Side-chain swaps in a nanobody against a bacterial GIY-YIG nuclease family protein

The target is a GIY-YIG nuclease family protein from bacteria: MRRDRRSLIREFKETPRPAGVYRVHNTKNDRSLVGSSANLPGILNRHRFALENGSHLDKQLQADWNRHGAKAFEFEVLDELDLHDDPGFDPTDDLGVLRRMWTEKLVASGARLYKESFRGL

The starting nanobody, numbered sequentially rather than by an antibody scheme: QVQLQESGGGLVQAGGSLRLSCAASGSIGRVLATDWDRQAPGKQRELVATIFGNGRTLYADSVKGRFTISRDNAKNTVYLQMNSLKPEDTAVYYCNALVYYRGRGTSNYWGQGTQVTVSS

A model of the two together, with the target as the first chain:
């Protein structure tokens, strides 16, 4: 029989991770990759891993990483989305709205963004 | 629905200060950001400052260090404190709120604008 106790433990351990908007900031040229995720720590780790292995989808970001090294880059959270208590809640639309708004406001203020910041916008 | 009412504009000498207010009333939607924009005669509307729902702020380079955007949640009011005003700050200033309604998406609401005139 499946383990109901393990299922309950997983539900407790799966406290919602921070969801929201992040950036990967190149301090050498002041250019940023901006995106959103339902799991902010996870996506930032994925970006770091891809950059370390030379496999990042943003070719210019990868080139800048290779040129300037990891210490030139800052990984940060810009905004968090409060996850609702609704059991059926899917935050995808809310994250998309938040990401579009942040991206547009940053550009309007003069920020320079890597091309993948606009993917799907 | 959200209604926005700007106030606090006027005539001021260069080097002076003004404080604009943007009072919001109406709908319960989630306010994602409130902006101050401005438009001078013959020029395009430009962003001056933003305050996000989380309290972070952004400023246009032309106003950094001189203008401060802030929010009083108890009064549903966003302020723009404008110091060290210059003739080139002369414009109609508008507040804009970006509001998210689940199931409907986002809507922008604009105030009517308030004139700021900075004399030399």
């Amino acid at each position: 029989m499946r383990r109901d106790r393990r299922s309950l433990i997983r539900e407790f351990k799966e406290t919602p991770r921070p969801a929201g908007v992040y950036r990967v900031h190149n301090t050498k040229n002041d250019r940023s990759l901006v995106g959103s995720s339902a799991n902010l720590p996870g996506i930032l780790n994925r970006h770091r891993f891809a950059l370390e292995n030379g496999s990042h989808l943003d070719k210019q970001l990868q080139a800048d990483w290779n040129r300037h090294g990891a210490k030139a880059f800052e990984f940060e959270v810009l905004d968090e989305l409060d996850l609702h208590d609704d059991p059926g809640f899917d935050p995808t639309d809310d994250l998309g709205v938040l990401r579009r708004m942040w991206t547009e406001k940053l550009v309007a203020s003069g920020a320079r963004l890597y091309k993948e910041s606009f993917r799907g916008l | 629905q959200v209604q926005l009412q700007e106030s606090g504009g006027g005539l001021v000498q260069a080097g002076g200060s003004l404080r604009l207010s943007c009072a919001a009333s109406g709908s319960i939607g989630r306010v994602l950001a409130t902006d101050w924009d401005r438009q001078a005669p013959g020029k395009q509307r430009e962003l001056v400052a933003t305050i996000f729902g989380n309290g972070r702020t952004l400023y246009a380079d032309s106003v950094k260090g001189r203008f401060t955007i802030s929010r009083d949640n108890a009064k549903n009011t966003v302020y723009l404190q404008m110091n060290s005003l210059k003739p080139e700050d002369t414009a109609v200033y508008y507040c804009n709120a970006l509001v998210y309604y689940r199931g409907r998406g986002t809507s922008n609401y604009w105030g009517q604008g308030t004139q700021v005139t900075v004399s030399s």

All structures and outcomes here are computed, with an interface score from a structure prediction model settling each comparison in place of an experiment.

1. R56L is inferior by the score to the starting design, our initial reference. In the binder's CDR2, Arg56 hydrogen-bonds to the backbone of target Val77 and Leu78 and rests against Leu78 and Trp102. Leucine has no polar tip and keeps only the Trp102 contact. Binder Asn54 also stops packing against target Asp79, while binder Ala33 picks up target Lys105. The likely reading is that the new arrangement does not make up for the lost grip on the target's strand.

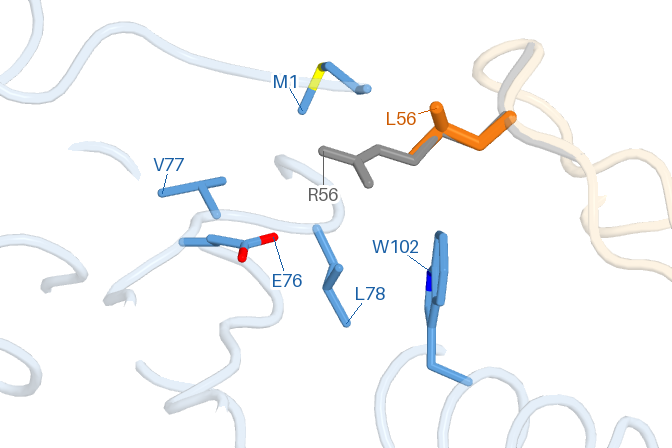
R56L beside target Val77, Leu78 and Trp102, with the old side chain gray, the new one orange and target residues blue. Here and below, any dashes link polar atoms that lie close in one sampled model; the discussion ignores those that don't recur across predictions.

2. D35N is predicted to destabilize the complex severely. Asp35 in the binder's CDR1 lies against target Lys105 and forms a salt bridge with it. Asparagine is about the same size but neutral, and with it the model cannot place the nanobody reliably. Losing the charge may contribute, but this swap cannot separate that from the amide itself being a poor fit.

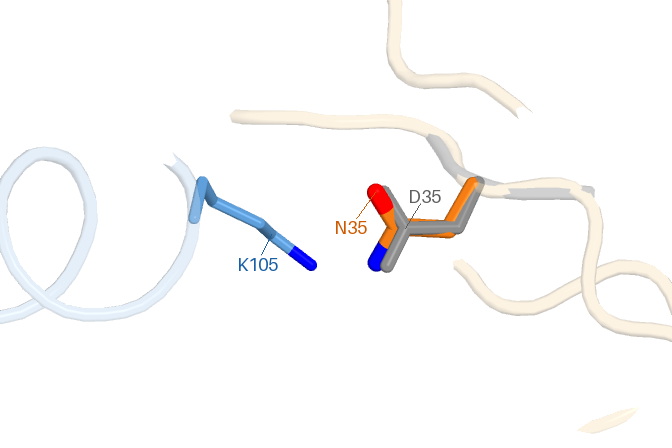
D35N near target Lys105, with the variant laid onto the reference pose.

3. N54L/Y100F comes out far inferior by the score. Binder Asn54 gives up hydrogen bonds to target Asp79 and the Leu78 backbone, leaving a leucine against the acidic Asp79 and Glu80. In CDR3, phenylalanine still touches target Asp94 but lacks the tyrosine's hydrogen bond to it and its contact with Val97. Both swaps remove polar partners from target carboxylates, a plausible cost, though we cannot divide it between them.

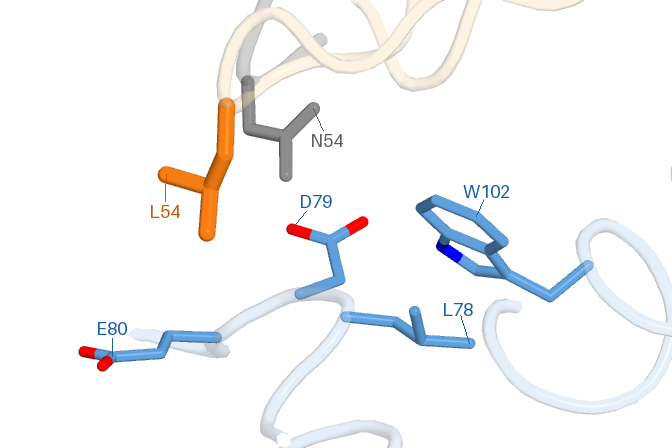
N54L among target Leu78, Asp79, Glu80 and Trp102.

4. With R30Y, the prediction is a strongly destabilized complex. Arg30 in the binder's CDR1 only grazes target Glu80, Leu81 and Asp82, and tyrosine makes no lasting contact at all. Such light contacts hardly explain so large an effect. Perhaps the positive charge matters, since attraction to this acidic stretch does not require tight packing.

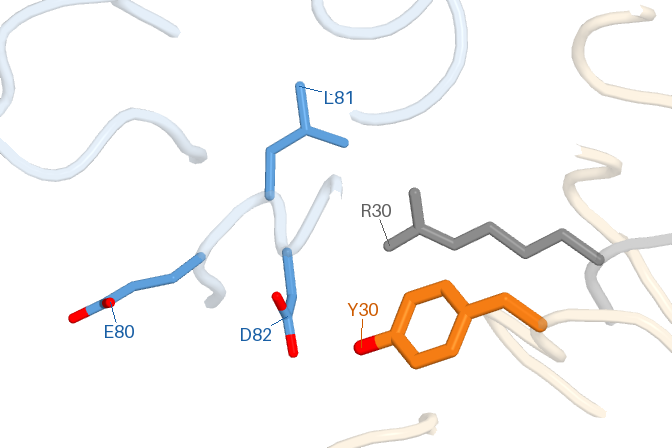
R30Y next to target Glu80, Leu81 and Asp82.

5. R56I/Y100L is superior by the score and becomes the reference. Both positions actually lose contacts: binder Ile56 keeps only target Trp102, binder Leu100 only touches target Asp94, and binder Asn54 no longer packs against target Asp79. The gains are in CDR1, where Arg30 now forms a salt bridge with target Asp79 and a hydrogen bond to the Glu80 backbone, and Leu32 meets target Leu98. The pair may let the nanobody settle into a better seat. Neither swap is tested alone, so neither can take the credit.

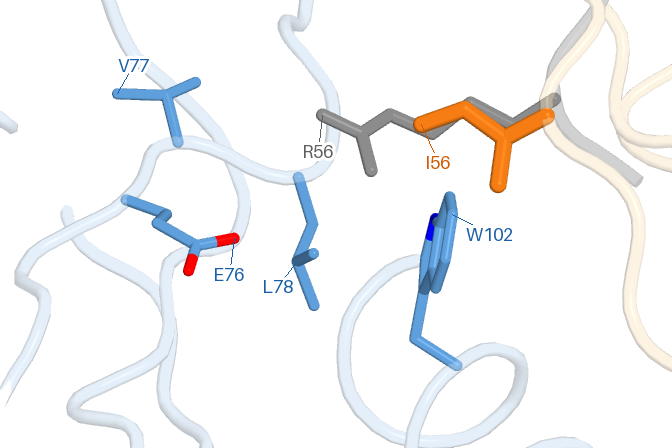
R56I with target Val77, Leu78 and Trp102.

6. R104S leaves the score essentially level, and the reference keeps its arginine. Neither residue at this CDR3 position holds a persistent contact with the target. In this design, removing the long, charged side chain has no evident effect on the interface.

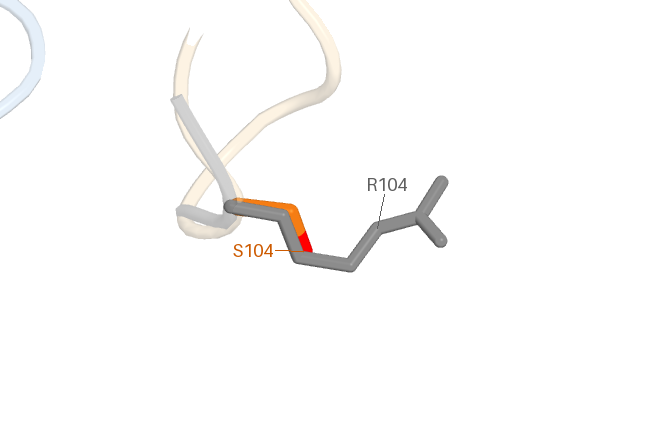
R104S, with no target residue close enough to draw.

7. L100Y/G103N is predicted to destabilize the complex. The restored binder tyrosine touches target Asp94, as leucine does, without recovering its earlier hydrogen bond. Binder Gly103 hydrogen-bonds to Asp94 through its backbone, whereas asparagine merely brushes target Asp86. Between the two swaps, binder Arg102 loses its salt bridge to Asp86 and its contact with target Phe89. Glycine allows backbone angles that other residues find costly, so a reshaped CDR3 is a reasonable guess, but the tyrosine could also be responsible.

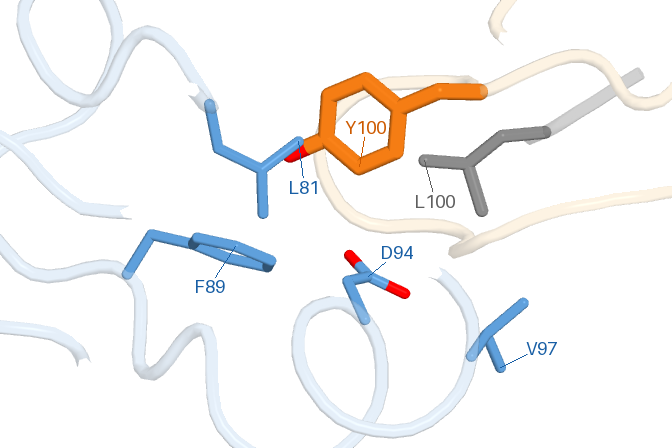
L100Y near target Leu81, Phe89, Asp94 and Val97.

8. N108D proves superior by the score and is carried forward. Neither asparagine nor aspartate at this position in the binder's CDR3 stays in touch with the target, so the contacts do not explain the gain. An effect on loop shape or overall charge is possible, but speculative.

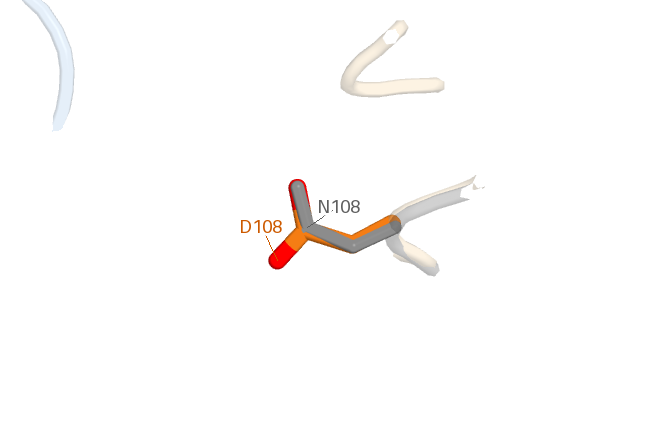
N108D, with no target residue within drawing range.

9. T106S is predicted to stabilize the complex, giving a new reference. Serine in the binder's CDR3 keeps threonine's contact with target Val97, and binder Leu100 now reaches that valine too. Dropping a methyl group may give the loop room to close around this hydrophobic spot on the target's helix.

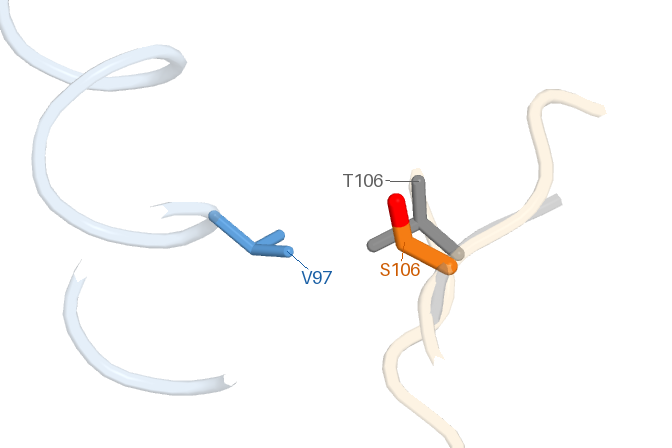
T106S against target Val97.

10. F52Y is inferior by a wide margin on the score. Phe52 in the binder's CDR2 nestles against target Met101, Trp102 and Lys105, and the tyrosine variant yields no trustworthy binding pose. The only addition is a hydroxyl. I infer that this largely nonpolar site has either no room for it or no hydrogen-bond partner to pay for burying it.

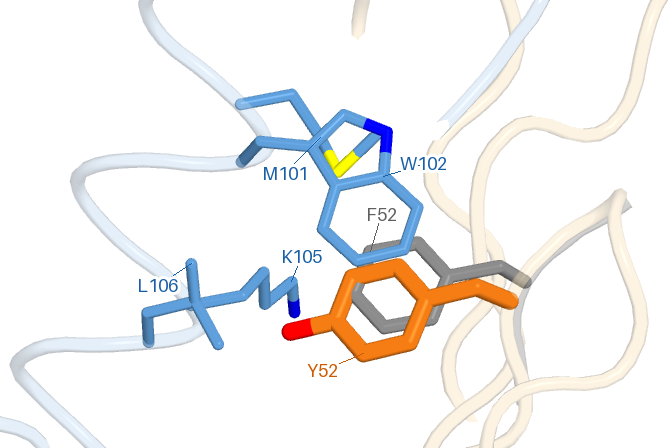
F52Y among target Met101, Trp102, Lys105 and Leu106.

11. D35G scores about even with the reference and is not adopted. The salt bridge to target Lys105 disappears, as does binder Ala33's contact with that lysine. Meanwhile, binder framework residue Leu47 gains contacts with target Lys105 and Ser109, which may compensate. The salt bridge is therefore dispensable in this design, and lost charge is probably not the whole story of round 2, although that round used a different background.

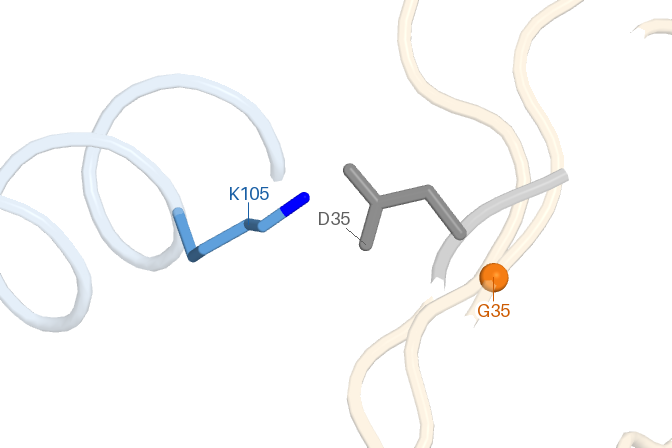
D35G beside target Lys105.

12. For N54A, the score is inferior. Binder Asn54 hydrogen-bonds to the backbone of target Leu78, while alanine only skims Leu78 and Asp79. Binder Ile56 gains a contact with Leu78, but apparently not enough to compensate. This lone swap suggests that a polar partner for the target's strand is useful, which also fits the leucine result in round 3.

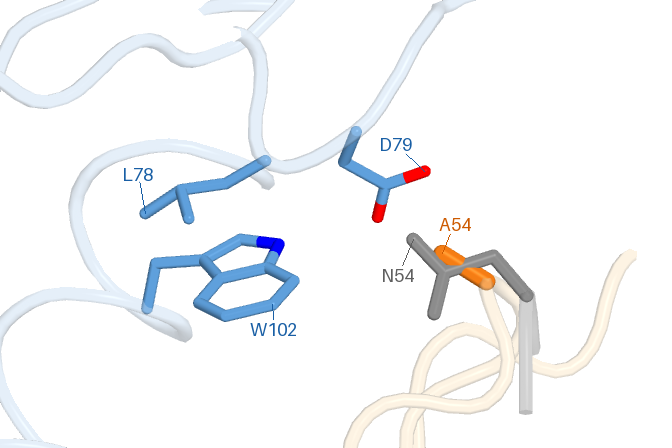
N54A near target Leu78, Asp79 and Trp102.

13. R104T/S106K is predicted to destabilize the complex. Binder Arg104 now has a faint contact with target Asp94, which threonine lacks. At binder position 106, lysine still touches target Val97, but it puts a long, charged side chain where trimming threonine to serine helped. Crowding there or losing the arginine could each matter, and the pair does not tell us which.

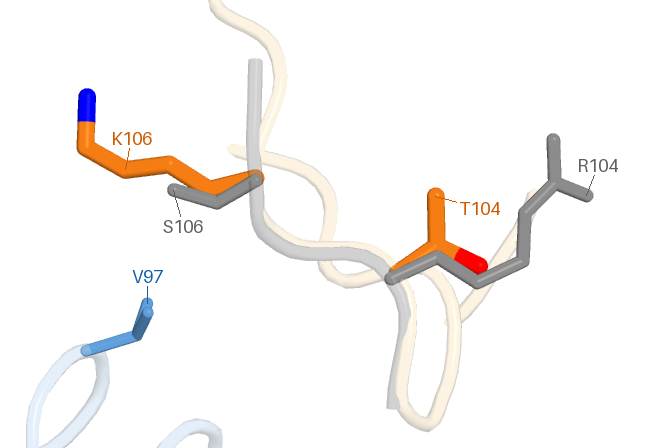
R104T/S106K, with target Val97 drawn.

14. L98I makes no appreciable difference to the score, so leucine stays. Both isomers in the binder's CDR3 lie against target Met101, and binder Ala33 gains a contact with the same methionine. The site seems content with an aliphatic side chain of this size, wherever it branches.

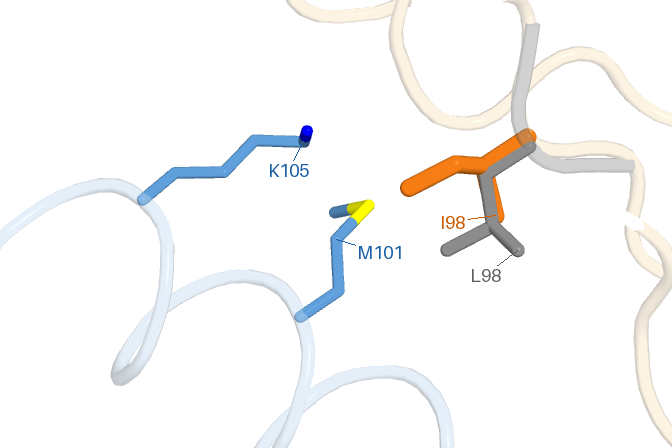
L98I with target Met101 and Lys105.

15. L32F brings a large predicted destabilization. Leu32 in the binder's CDR1 sits on target Leu98 and Met101. Phenylalanine keeps both and adds target Trp102, while binder Leu100 and Ser106 gain contacts with Met101. However, binder Phe52 loses Met101, and binder Ala33 and Thr50 lose target Lys105. The bigger ring probably shifts how the nanobody sits on the helix, so the new contacts come at the expense of more useful ones.

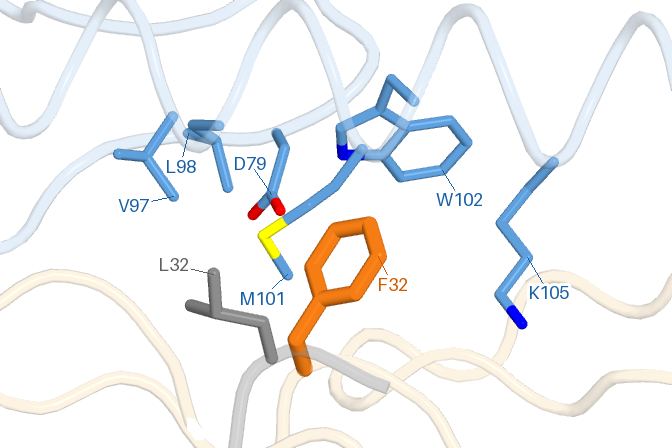
L32F near target Leu98, Met101, Trp102 and Lys105.

16. R104S, tried on the current reference, is far inferior by the score. Serine lacks the arginine's glancing contact with target Asp94, and binder Arg102 comes away from target His84. Those changes look small for such a drop. The same swap was neutral in round 6, before N108D and T106S, so Arg104 may have become more important to the revised CDR3. The contacts do not establish how.

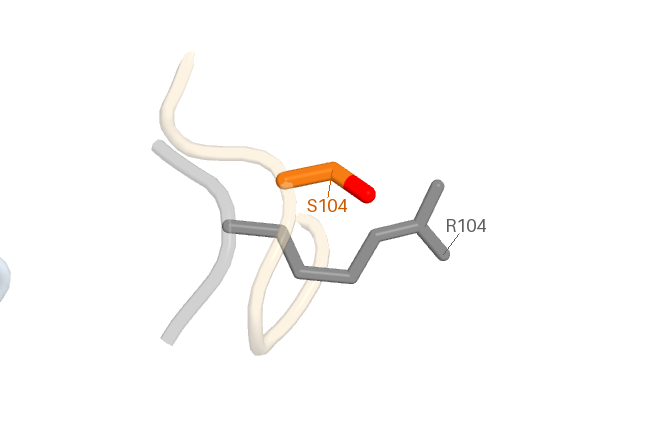
R104S in the current reference, with no target residue near enough to show.

17. L58N/G103S is predicted to destabilize the complex greatly. In the reference, Leu58 of the binder's CDR2 covers target Lys105, Leu106 and Ser109, and binder Gly103 makes its backbone hydrogen bond to target Asp94. The variant has no dependable pose to inspect. A polar amide could spoil the packing on the helix, and serine could strain the CDR3 turn, but the blame cannot be assigned to either.

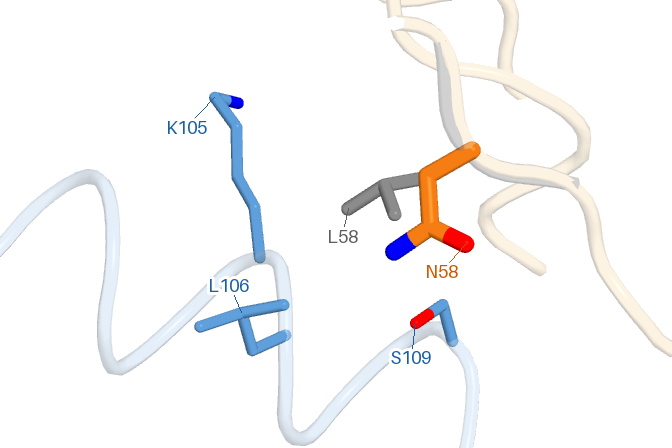
L58N near target Lys105, Leu106 and Ser109, with the variant overlaid on the reference pose.

18. By the score, L32Y is markedly inferior. The binder tyrosine keeps target Leu98 and Met101 and adds a hydrogen bond to the Asp82 backbone, while binder Ala33 gains a contact with Met101. Binder Arg30 switches its salt bridge from target Asp79 to Asp82 and loses its hydrogen bond to the Glu80 backbone. As with phenylalanine, an aromatic ring here seems to displace neighboring contacts, and an extra hydrogen bond does not rescue it.

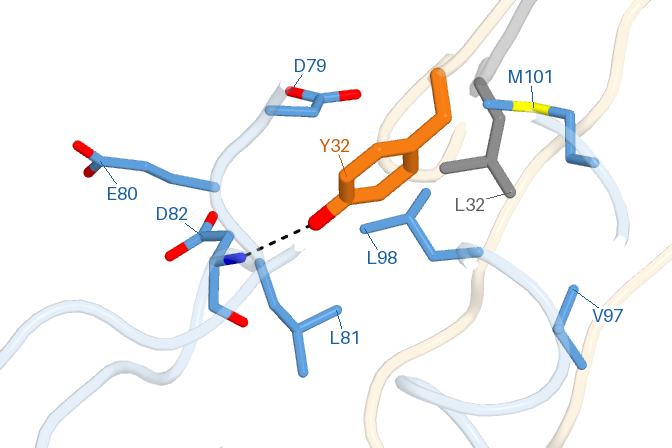
L32Y with target Asp79, Glu80, Asp82, Leu98 and Met101.

The best design overall is the reference from round 9, carrying R56I/Y100L/T106S/N108D. It is far superior to the start by the score, and its interface is predicted with confidence: QVQLQESGGGLVQAGGSLRLSCAASGSIGRVLATDWDRQAPGKQRELVATIFGNGITLYADSVKGRFTISRDNAKNTVYLQMNSLKPEDTAVYYCNALVLYRGRGSSDYWGQGTQVTVSS

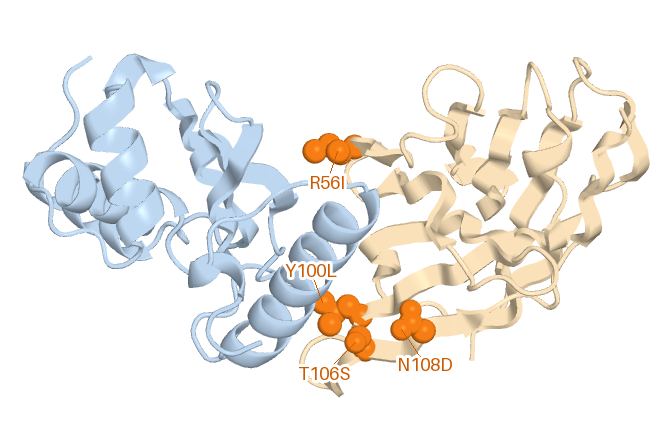
The whole final complex, with the target pale blue, the binder pale orange and the side chains that differ from the start as orange spheres.

The predictions favor closely fitted, mostly nonpolar side chains against the target's helix. Binder Leu32 covers target Leu98 and Met101, binder Phe52 covers Met101, Trp102 and Lys105, and binder Leu58 lies along Lys105, Leu106 and Ser109. Binder position 98 accepts leucine or isoleucine, and a small serine at 106 is preferred beside target Val97. Ile56 and Leu100 are supported as a pair. Binder Asp35 pairs with target Lys105, although glycine is tolerated there.

Along the target's acidic strand and loop, the predictions favor polar and positive partners. Binder Arg30 engages target Asp79 and the Glu80 backbone, binder Asn54 bonds to the Leu78 backbone, and binder Arg102 pairs with target Asp86 while touching His84 and Phe89. In the binder's CDR3, Arg104 and Asp108 are favored despite little or no direct contact. Gly103 looks worth keeping for its backbone bond to target Asp94, though it is only ever replaced alongside another swap.

On the binder, the predictions argue against aromatic rings at 32, tyrosine at 30 or 52, asparagine at 35 and a nonpolar residue at 54. They also warn against assuming that more contacts mean a better design, or that a swap harmless in one background will stay harmless in the next.